The site on this target, an HPt domain-containing protein from Alphaproteobacteria, posed a problem of mixed chemistry. Its largely helical surface placed a tyrosine, a methionine and leucines among acidic and basic side chains. A binder had to cover the nonpolar groups while leaving the polar ones either a partner or access to water. All structures and outcomes here were computed, with a prediction model rather than an assay deciding each comparison.

Target sequence: MRVGCLVSQTMTDSPEIDFDHLNRYVGGDADLTREVFGLFRNQVEMWGRGLRADSDDEVWSSVAHSLKGSARAVGAMELANLCEGAETLIGDDRRPGAREVAVEKLEHRISQVLDEIARWEYKDDMRRLKSQ

Starting binder, a nanobody: QVQLQESGGGLVQPGGSLRLSCIASGRTSSLLSMGWFRQVPGKERTFVSGILWDNGKTYYVNSVKGRFTISRDRAKNTVYLQMNSLKPEDTAVYYCAARDFNFENTYWGQGTQVTVSS

Predicted starting complex, target first:
């Protein structure tokens, strides 16, 4: 339960990105934040195209694991949880249809995270122009 | 002190196109950016696309990348949203938004309905 109130810089209750978690790594630095978001975007593009339901177990597990790490890096904790669940869909745990559902959920959640990143970058660019 | 007037909404079949326009009038010399938001009944207004007024840098949410193009004509104080490959999920009221150098001043139009239905 996120009962505690954030201080004056105030965390929004964004369901896609936990900015308090992200700020542990970037310290509120906007340039570092952009770098981390750029890395996430690149990872999603590279690995998201490789996350196929018909992949062999080793590829599937590796892609899901990499996406989980990228998601944690930007504070996308729900996406990371989905990646963790997807990672287990190998061997005897590979139920019929489960990977297809996982891909659909992952693609949807990734899109939401990317939307938050785009919105943040738009706001940050406006902030920079105003301060000039 | 900035007034916004949208136009170009309507009813279109899936796969169709619409071009939204928004004309800014009044005190436009301090514009920082213009953009588009959309709202489905019962949900919050959400960001779709934005453009920085002076340098023209553009921003899109992922669900519209490759399908929507934002542009501006500074001489006419107008922003456009070209919407191609429309889907039923794009059905919403689209609002033009403008921000001035005071980042907390957001001006809104009255909205234009876009309906994508067969």
């Amino acid at each position: 339960m996120r009962v505690g109130c954030l201080v004056s810089q105030t965390m929004t209750d964004s369901p896609e990105i936990d900015f308090d978690h992200l700020n542990r790594y970037v310290g509120g630095d906007a340039d570092l934040t952009r770098e981390v978001f750029g890395l996430f975007r690149n990872q999603v593009e590279m690995w998201g195209r490789g996350l196929r339901a018909d992949s062999d177990d080793e590829v599937w597990s590796s892609v899901a694991h990499s996406l989980k790490g990228s998601a944690r890096a930007v504070g996308a904790m729900e996406l990371a949880n989905l990646c963790e669940g997807a990672e287990t869909l190998i061997g005897d745990d590979r139920r019929p249809g489960a990977r297809e559902v996982a891909v659909e959920k992952l693609e949807h959640r990734i899109s939401q995270v990317l939307d938050e990143i785009a919105r943040w970058e738009y706001k940050d660019d406006m902030r920079r122009l105003k301060s000039q | 002190q900035v007034q916004l007037q949208e136009s170009g909404g309507g009813l279109v079949q899936p796969g169709g196109s619409l071009r939204l326009s928004c004309i800014a009038s009044g005190r436009t010399s301090s514009l920082l950016s213009m953009g588009w938001f959309r709202q489905v009944p019962g949900k919050e207004r959400t960001f779709v696309s934005g453009i920085l007024w002076d340098n023209g840098k553009t921003y899109y949410v992922n669900s519209v990348k490759g399908r929507f193009t934002i542009s501006r004509d500074r001489a006419k104080n107008t922003v456009y949203l070209q919407m191609n490959s429309l889907k039923p999920e794009d059905t919403a009221v689209y609002y033009c938004a403008a921000r001035d150098f005071n980042f907390e001043n957001t001006y809104w139009g009255q909205g234009t309905q876009v309906t994508v239905s067969s």

Numbering runs sequentially along each chain, not by an antibody scheme. In the starting model, the binder's three CDR loops gathered around target Y122, D125, M126, L129 and K130, while its framework lay against L114, D115 and R119. Each round made replacements in the best design so far, initially this nanobody.

## Round 1: positions 32 and 57

The first variant carried L32->F/K57->Y. In CDR1, L32 had rested against target M126 and L129. In CDR2, K57 had formed a salt bridge with target D125, close to the like charge of R34. The variant's predicted affinity sank below that of the starting design, and no reliable bound structure emerged. Losing the salt bridge or crowding the nonpolar patch could have been responsible.

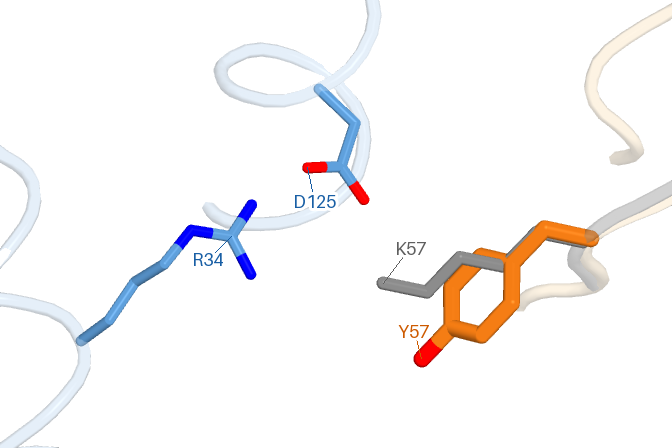
K57->Y near target R34 and D125, with the old side chain in gray, the new one in orange and target residues in blue. Only one of the repeated predictions is pictured each time, with dashes for its possible hydrogen bonds; some don't hold up in repeat predictions, and the text doesn't count them.

## Round 2: position 101

F101->L replaced a CDR3 ring that only grazed target K130. The modelled result was a regression from the starting design. The variant could not be placed with confidence, and so faint an original contact did not explain why.

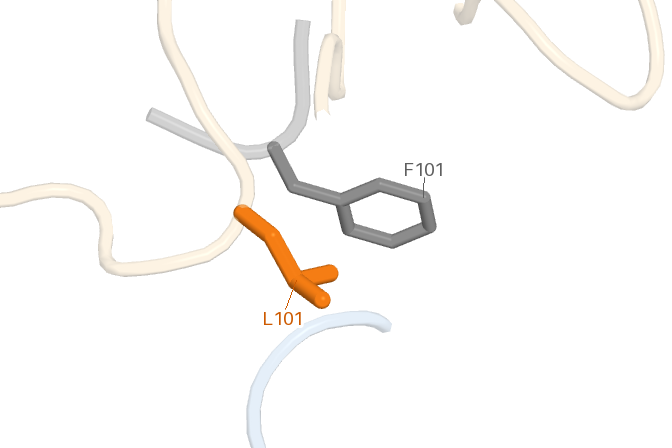
F101->L, with no target residue close enough to be drawn.

## Round 3: positions 50 and 59

G50->T/Y59->H altered CDR2 twice. G50 had scarcely met target Y122, whereas Y59 had lain against E121, Y122 and D125 and hydrogen bonded to D125. Predicted association was disfavored relative to the starting design, and the binding geometry became uncertain. The shorter histidine may have missed D125, or threonine may have lacked room, but the effects could not be separated.

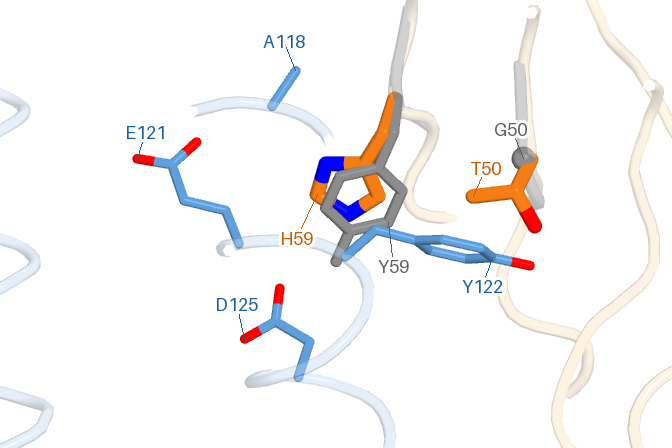
G50->T/Y59->H beside target A118, E121, Y122 and D125.

## Round 4: position 101

F101->Y added a hydroxyl to the ring at the fringe of target K130. Computed affinity rose above that of the starting design. Y101 now packed against K130, and a more polar ring plausibly suited this charged edge of the site. The variant became the best design so far.

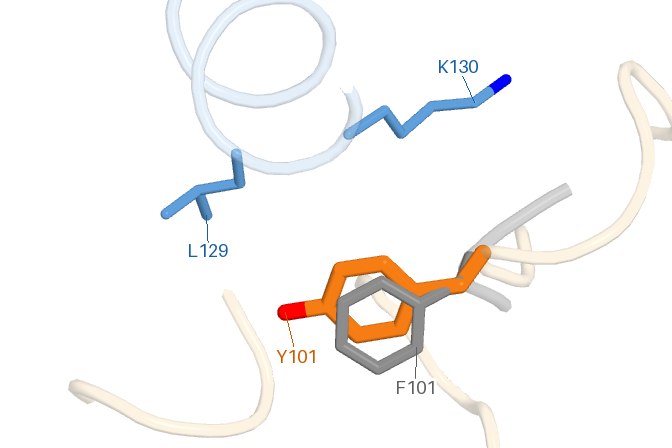
F101->Y with target L129 and K130.

## Round 5: position 59

Y59->F removed the hydroxyl from the binder tyrosine that covered target E121, Y122 and D125 and hydrogen bonded to D125. The prediction was a large regression from the best design so far, with no trustworthy complex. Phenylalanine retained the ring but could not donate a hydrogen bond, which pointed to the link with D125 as the important loss.

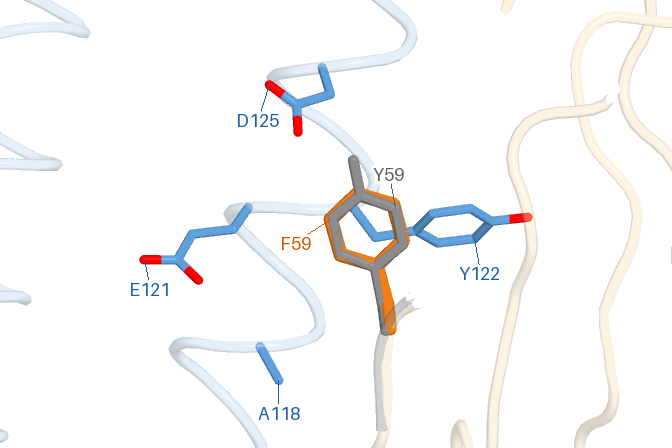
Y59->F beside target A118, E121, Y122 and D125.

## Round 6: positions 52 and 103

L52->Y/F103->W enlarged two side chains. L52 in CDR2 had contacted target Y122 and L129, while F103 in CDR3 only brushed K130 in the current model. Association was predicted to be strongly disfavored against the best design so far, and no clear arrangement was found. Tyrosine may have overfilled the leucine's space, though the tryptophan could also have contributed.

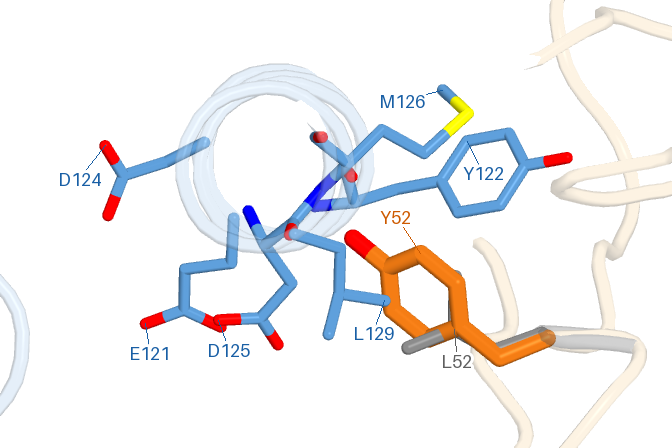
L52->Y among target residues including Y122, D125, M126 and L129.

## Round 7: position 51

I51->F changed a CDR2 residue with only marginal contact to target Y122. Expected affinity fell far below that of the best design so far, and the model could not settle on a complex. The contacts offered little explanation. This position usually faces into a nanobody's own core, so a ring may have distorted the loop.

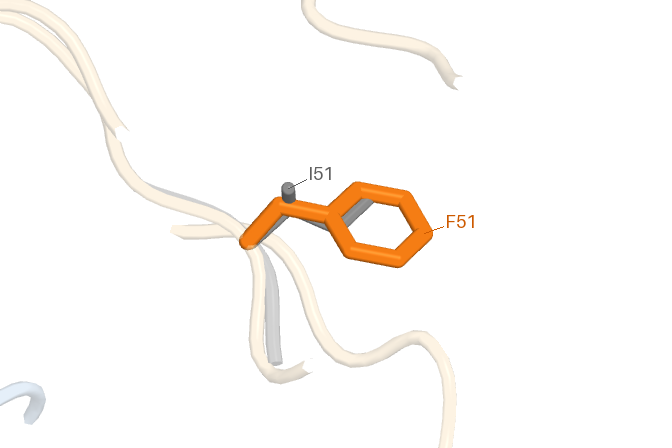
I51->F, with no target residue near enough to appear.

## Round 8: position 33

S33->K lengthened a CDR1 residue that hydrogen bonded to target Y122 and fitted against Y122 and M126. In the prediction this was a steep step down from the best design so far, leaving no dependable pose. A long, charged side chain probably could neither fit the serine's space nor reproduce its short hydrogen bond.

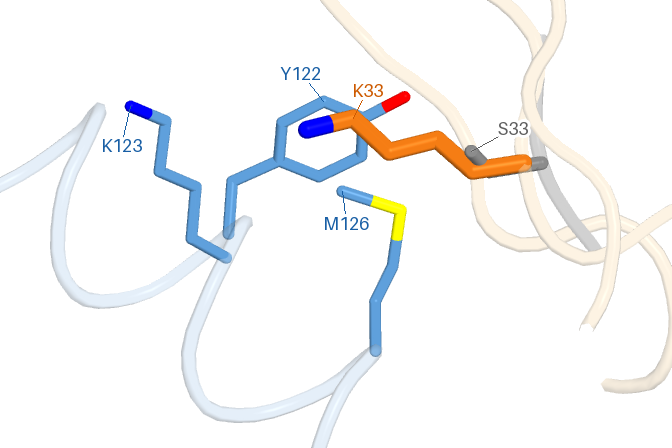
S33->K near target Y122, K123 and M126.

## Round 9: position 101

Y101->N exchanged the binder ring lying on target K130 for a small amide. Modelled association was about on par with the best design so far, which kept its tyrosine. N101 made only glancing contact with K130, so packing alone was unlikely to explain round 4. Tyrosine and asparagine both carry polar groups that phenylalanine and leucine lack, suggesting that polarity mattered more here than size.

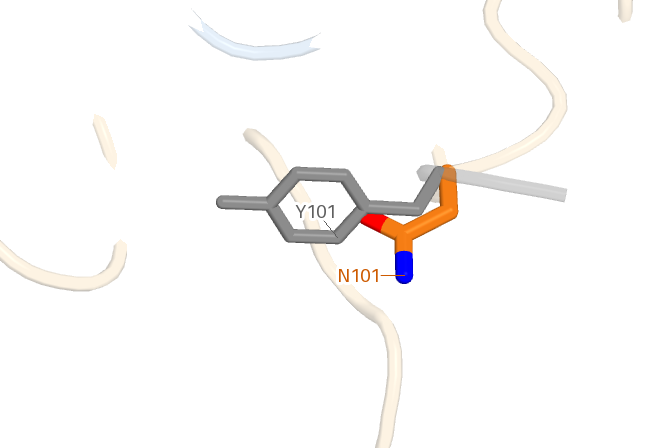
Y101->N, shown without target residues because none lies close enough.

## Round 10: position 33

S33->L put a nonpolar side chain in place of the serine that touched target M126 and hydrogen bonded to Y122. Predicted affinity dropped far below that of the best design so far, without a credible bound structure. Since lysine and leucine had fared alike, charge alone was an unlikely cause. Both added bulk and removed the hydroxyl.

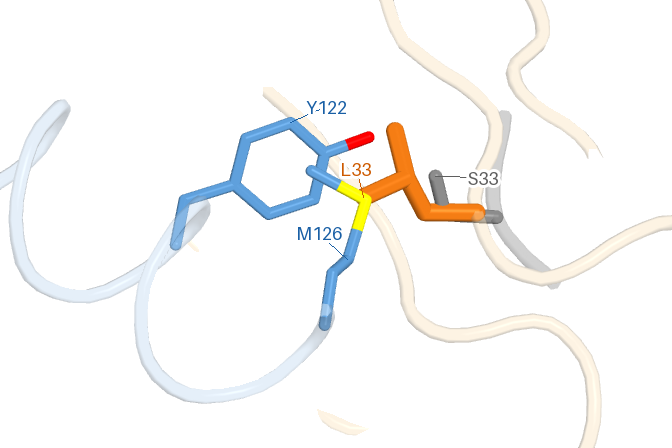
S33->L beside target Y122 and M126.

## Round 11: position 99

R99->Y replaced a CDR3 arginine that leaned on target M126. The computed outcome was an improvement on the best design so far. Y99 kept the M126 contact and also reached Y122. An aromatic ring probably complemented the methionine and tyrosine better than a flexible, charged chain had, and Y99 was carried forward alongside Y101.

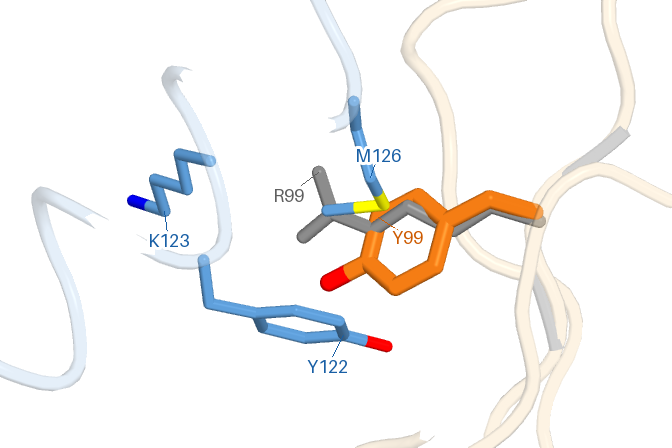
R99->Y with target Y122, K123 and M126.

## Round 12: positions 35 and 104

G35->R/E104->D changed a CDR1 glycine that just reached target Y122 and a CDR3 glutamate that formed a salt bridge with K130. Association was heavily disfavored in the model relative to the best design so far, and the binder's placement was unresolved. Arginine might have crowded Y122, or the shorter acid might have missed K130. This round alone could not distinguish them.

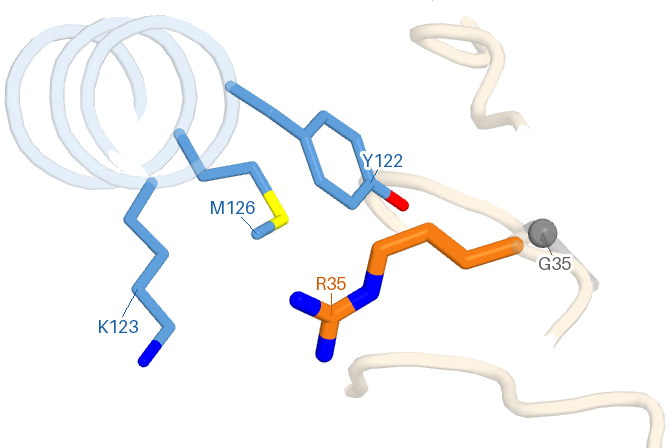
G35->R near target Y122, K123 and M126.

## Round 13: position 104

E104->D, now on its own, shortened the binder's salt bridge partner for target K130. Predicted affinity stayed roughly level with the best design so far, and the replacement was not adopted. D104 still paired with K130, presumably because the flexible lysine could meet either acid. That implicated the arginine at position 35 in the previous round's loss.

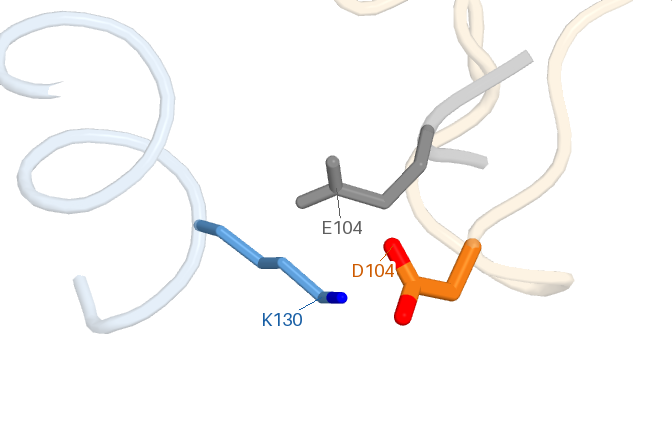
E104->D with target K130.

## Round 14: positions 99 and 104

Y99->F/E104->D removed the hydroxyl from the ring on target Y122 and M126 and shortened the acid paired with K130. The prediction marked an advance on the best design so far, and both replacements were kept. Both residues preserved their contacts, and the backbone of binder F103 gained a hydrogen bond to K130.

Because D104 alone had changed little, the less polar ring was the likelier source of the gain. F99 was never tried alone, however, so the two may have acted together.

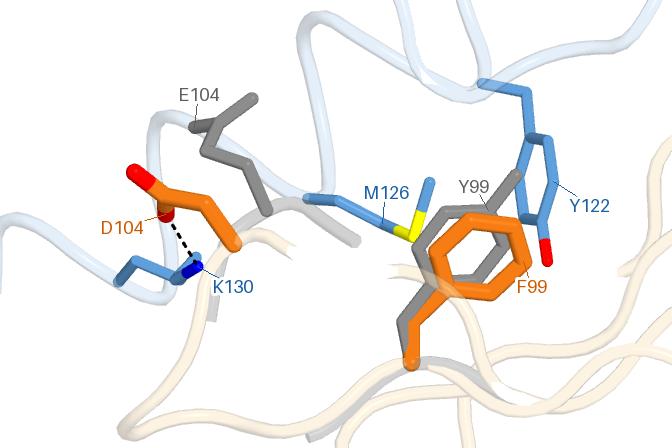
Y99->F/E104->D with target Y122, M126 and K130.

## Round 15: position 59

Y59->F was tried with F99 and D104 in place, where Y59 still lay on target E121, Y122 and D125 and hydrogen bonded to D125. Computed association was disfavored relative to the best design so far, though less severely than in round 5.

F59 kept the packing but lost the hydrogen bond. Farther away, binder Y101 lost contact with target L129, and the F103 backbone lost its bond to K130. The hydroxyl may therefore have helped seat the whole binder.

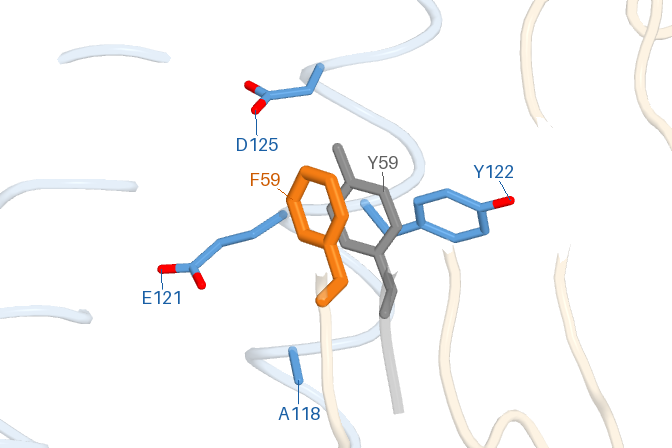
Y59->F alongside target A118, E121, Y122 and D125.

## Round 16: position 59

Y59->L removed both the ring that covered target E121, Y122 and D125 and the hydroxyl that engaged D125. Modelled affinity sank far below that of the best design so far, and no convincing complex formed. On the same background phenylalanine had cost less, suggesting that the flat ring contributed in addition to the hydrogen bond.

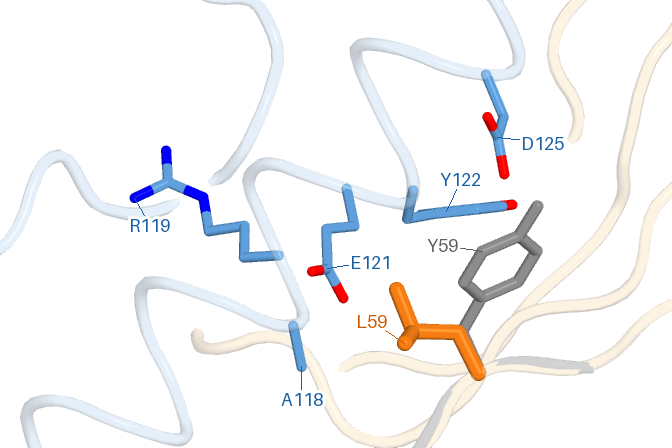
Y59->L near target A118, R119, E121, Y122 and D125.

## Round 17: position 50

G50->S gave a small side chain to the CDR2 glycine that lightly touched target Y122. The predicted result was a major regression from the best design so far, with the bound geometry left in doubt. Even serine may have been too large beside Y122, or the backbone may have needed glycine's flexibility. Either reading also fitted the threonine variant of round 3.

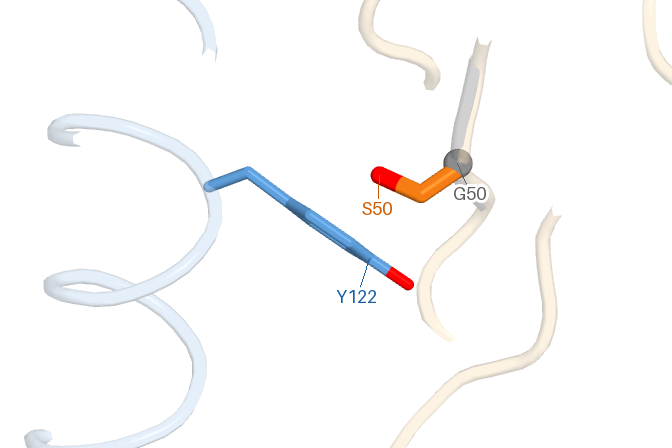
G50->S beside target Y122.

## The resulting design

The best design overall came from round 14 and differed from the start by R99->F/F101->Y/E104->D, all in CDR3. It was predicted to bind far better than the starting nanobody, through a confidently modelled interface.

Final sequence: QVQLQESGGGLVQPGGSLRLSCIASGRTSSLLSMGWFRQVPGKERTFVSGILWDNGKTYYVNSVKGRFTISRDRAKNTVYLQMNSLKPEDTAVYYCAAFDYNFDNTYWGQGTQVTVSS

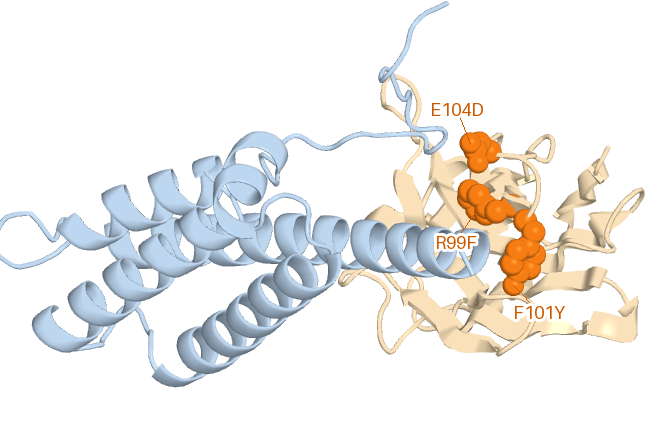
The whole final complex, with the target in pale blue, the binder in pale orange and the side chains that differ from the start as orange spheres.

## What the target asked of a binder

The predictions favored a close fit around target Y122 and M126. Binder position 99 did best with an aromatic ring, while position 33 favored a small serine hydrogen bonded to Y122. Tyrosine was preferred at 59, supplying both a ring for packing and a hydroxyl for target D125. Near target K130, either acid served at binder position 104, and polar tyrosine or asparagine appeared preferable to purely nonpolar residues at 101.

The final model also retained binder L32 and L52 on target L129, and the salt bridge from binder K57 to D125, although these were only varied in paired replacements. Framework residues F37, F47, V61 and N62 extended the interface but were never varied.

The predictions argued against removing the Y59 hydroxyl and against adding bulk at binder positions 33, 50, 51 and probably 35. The last three hardly touched the target, so sparse contact was no sign that a position had room to spare.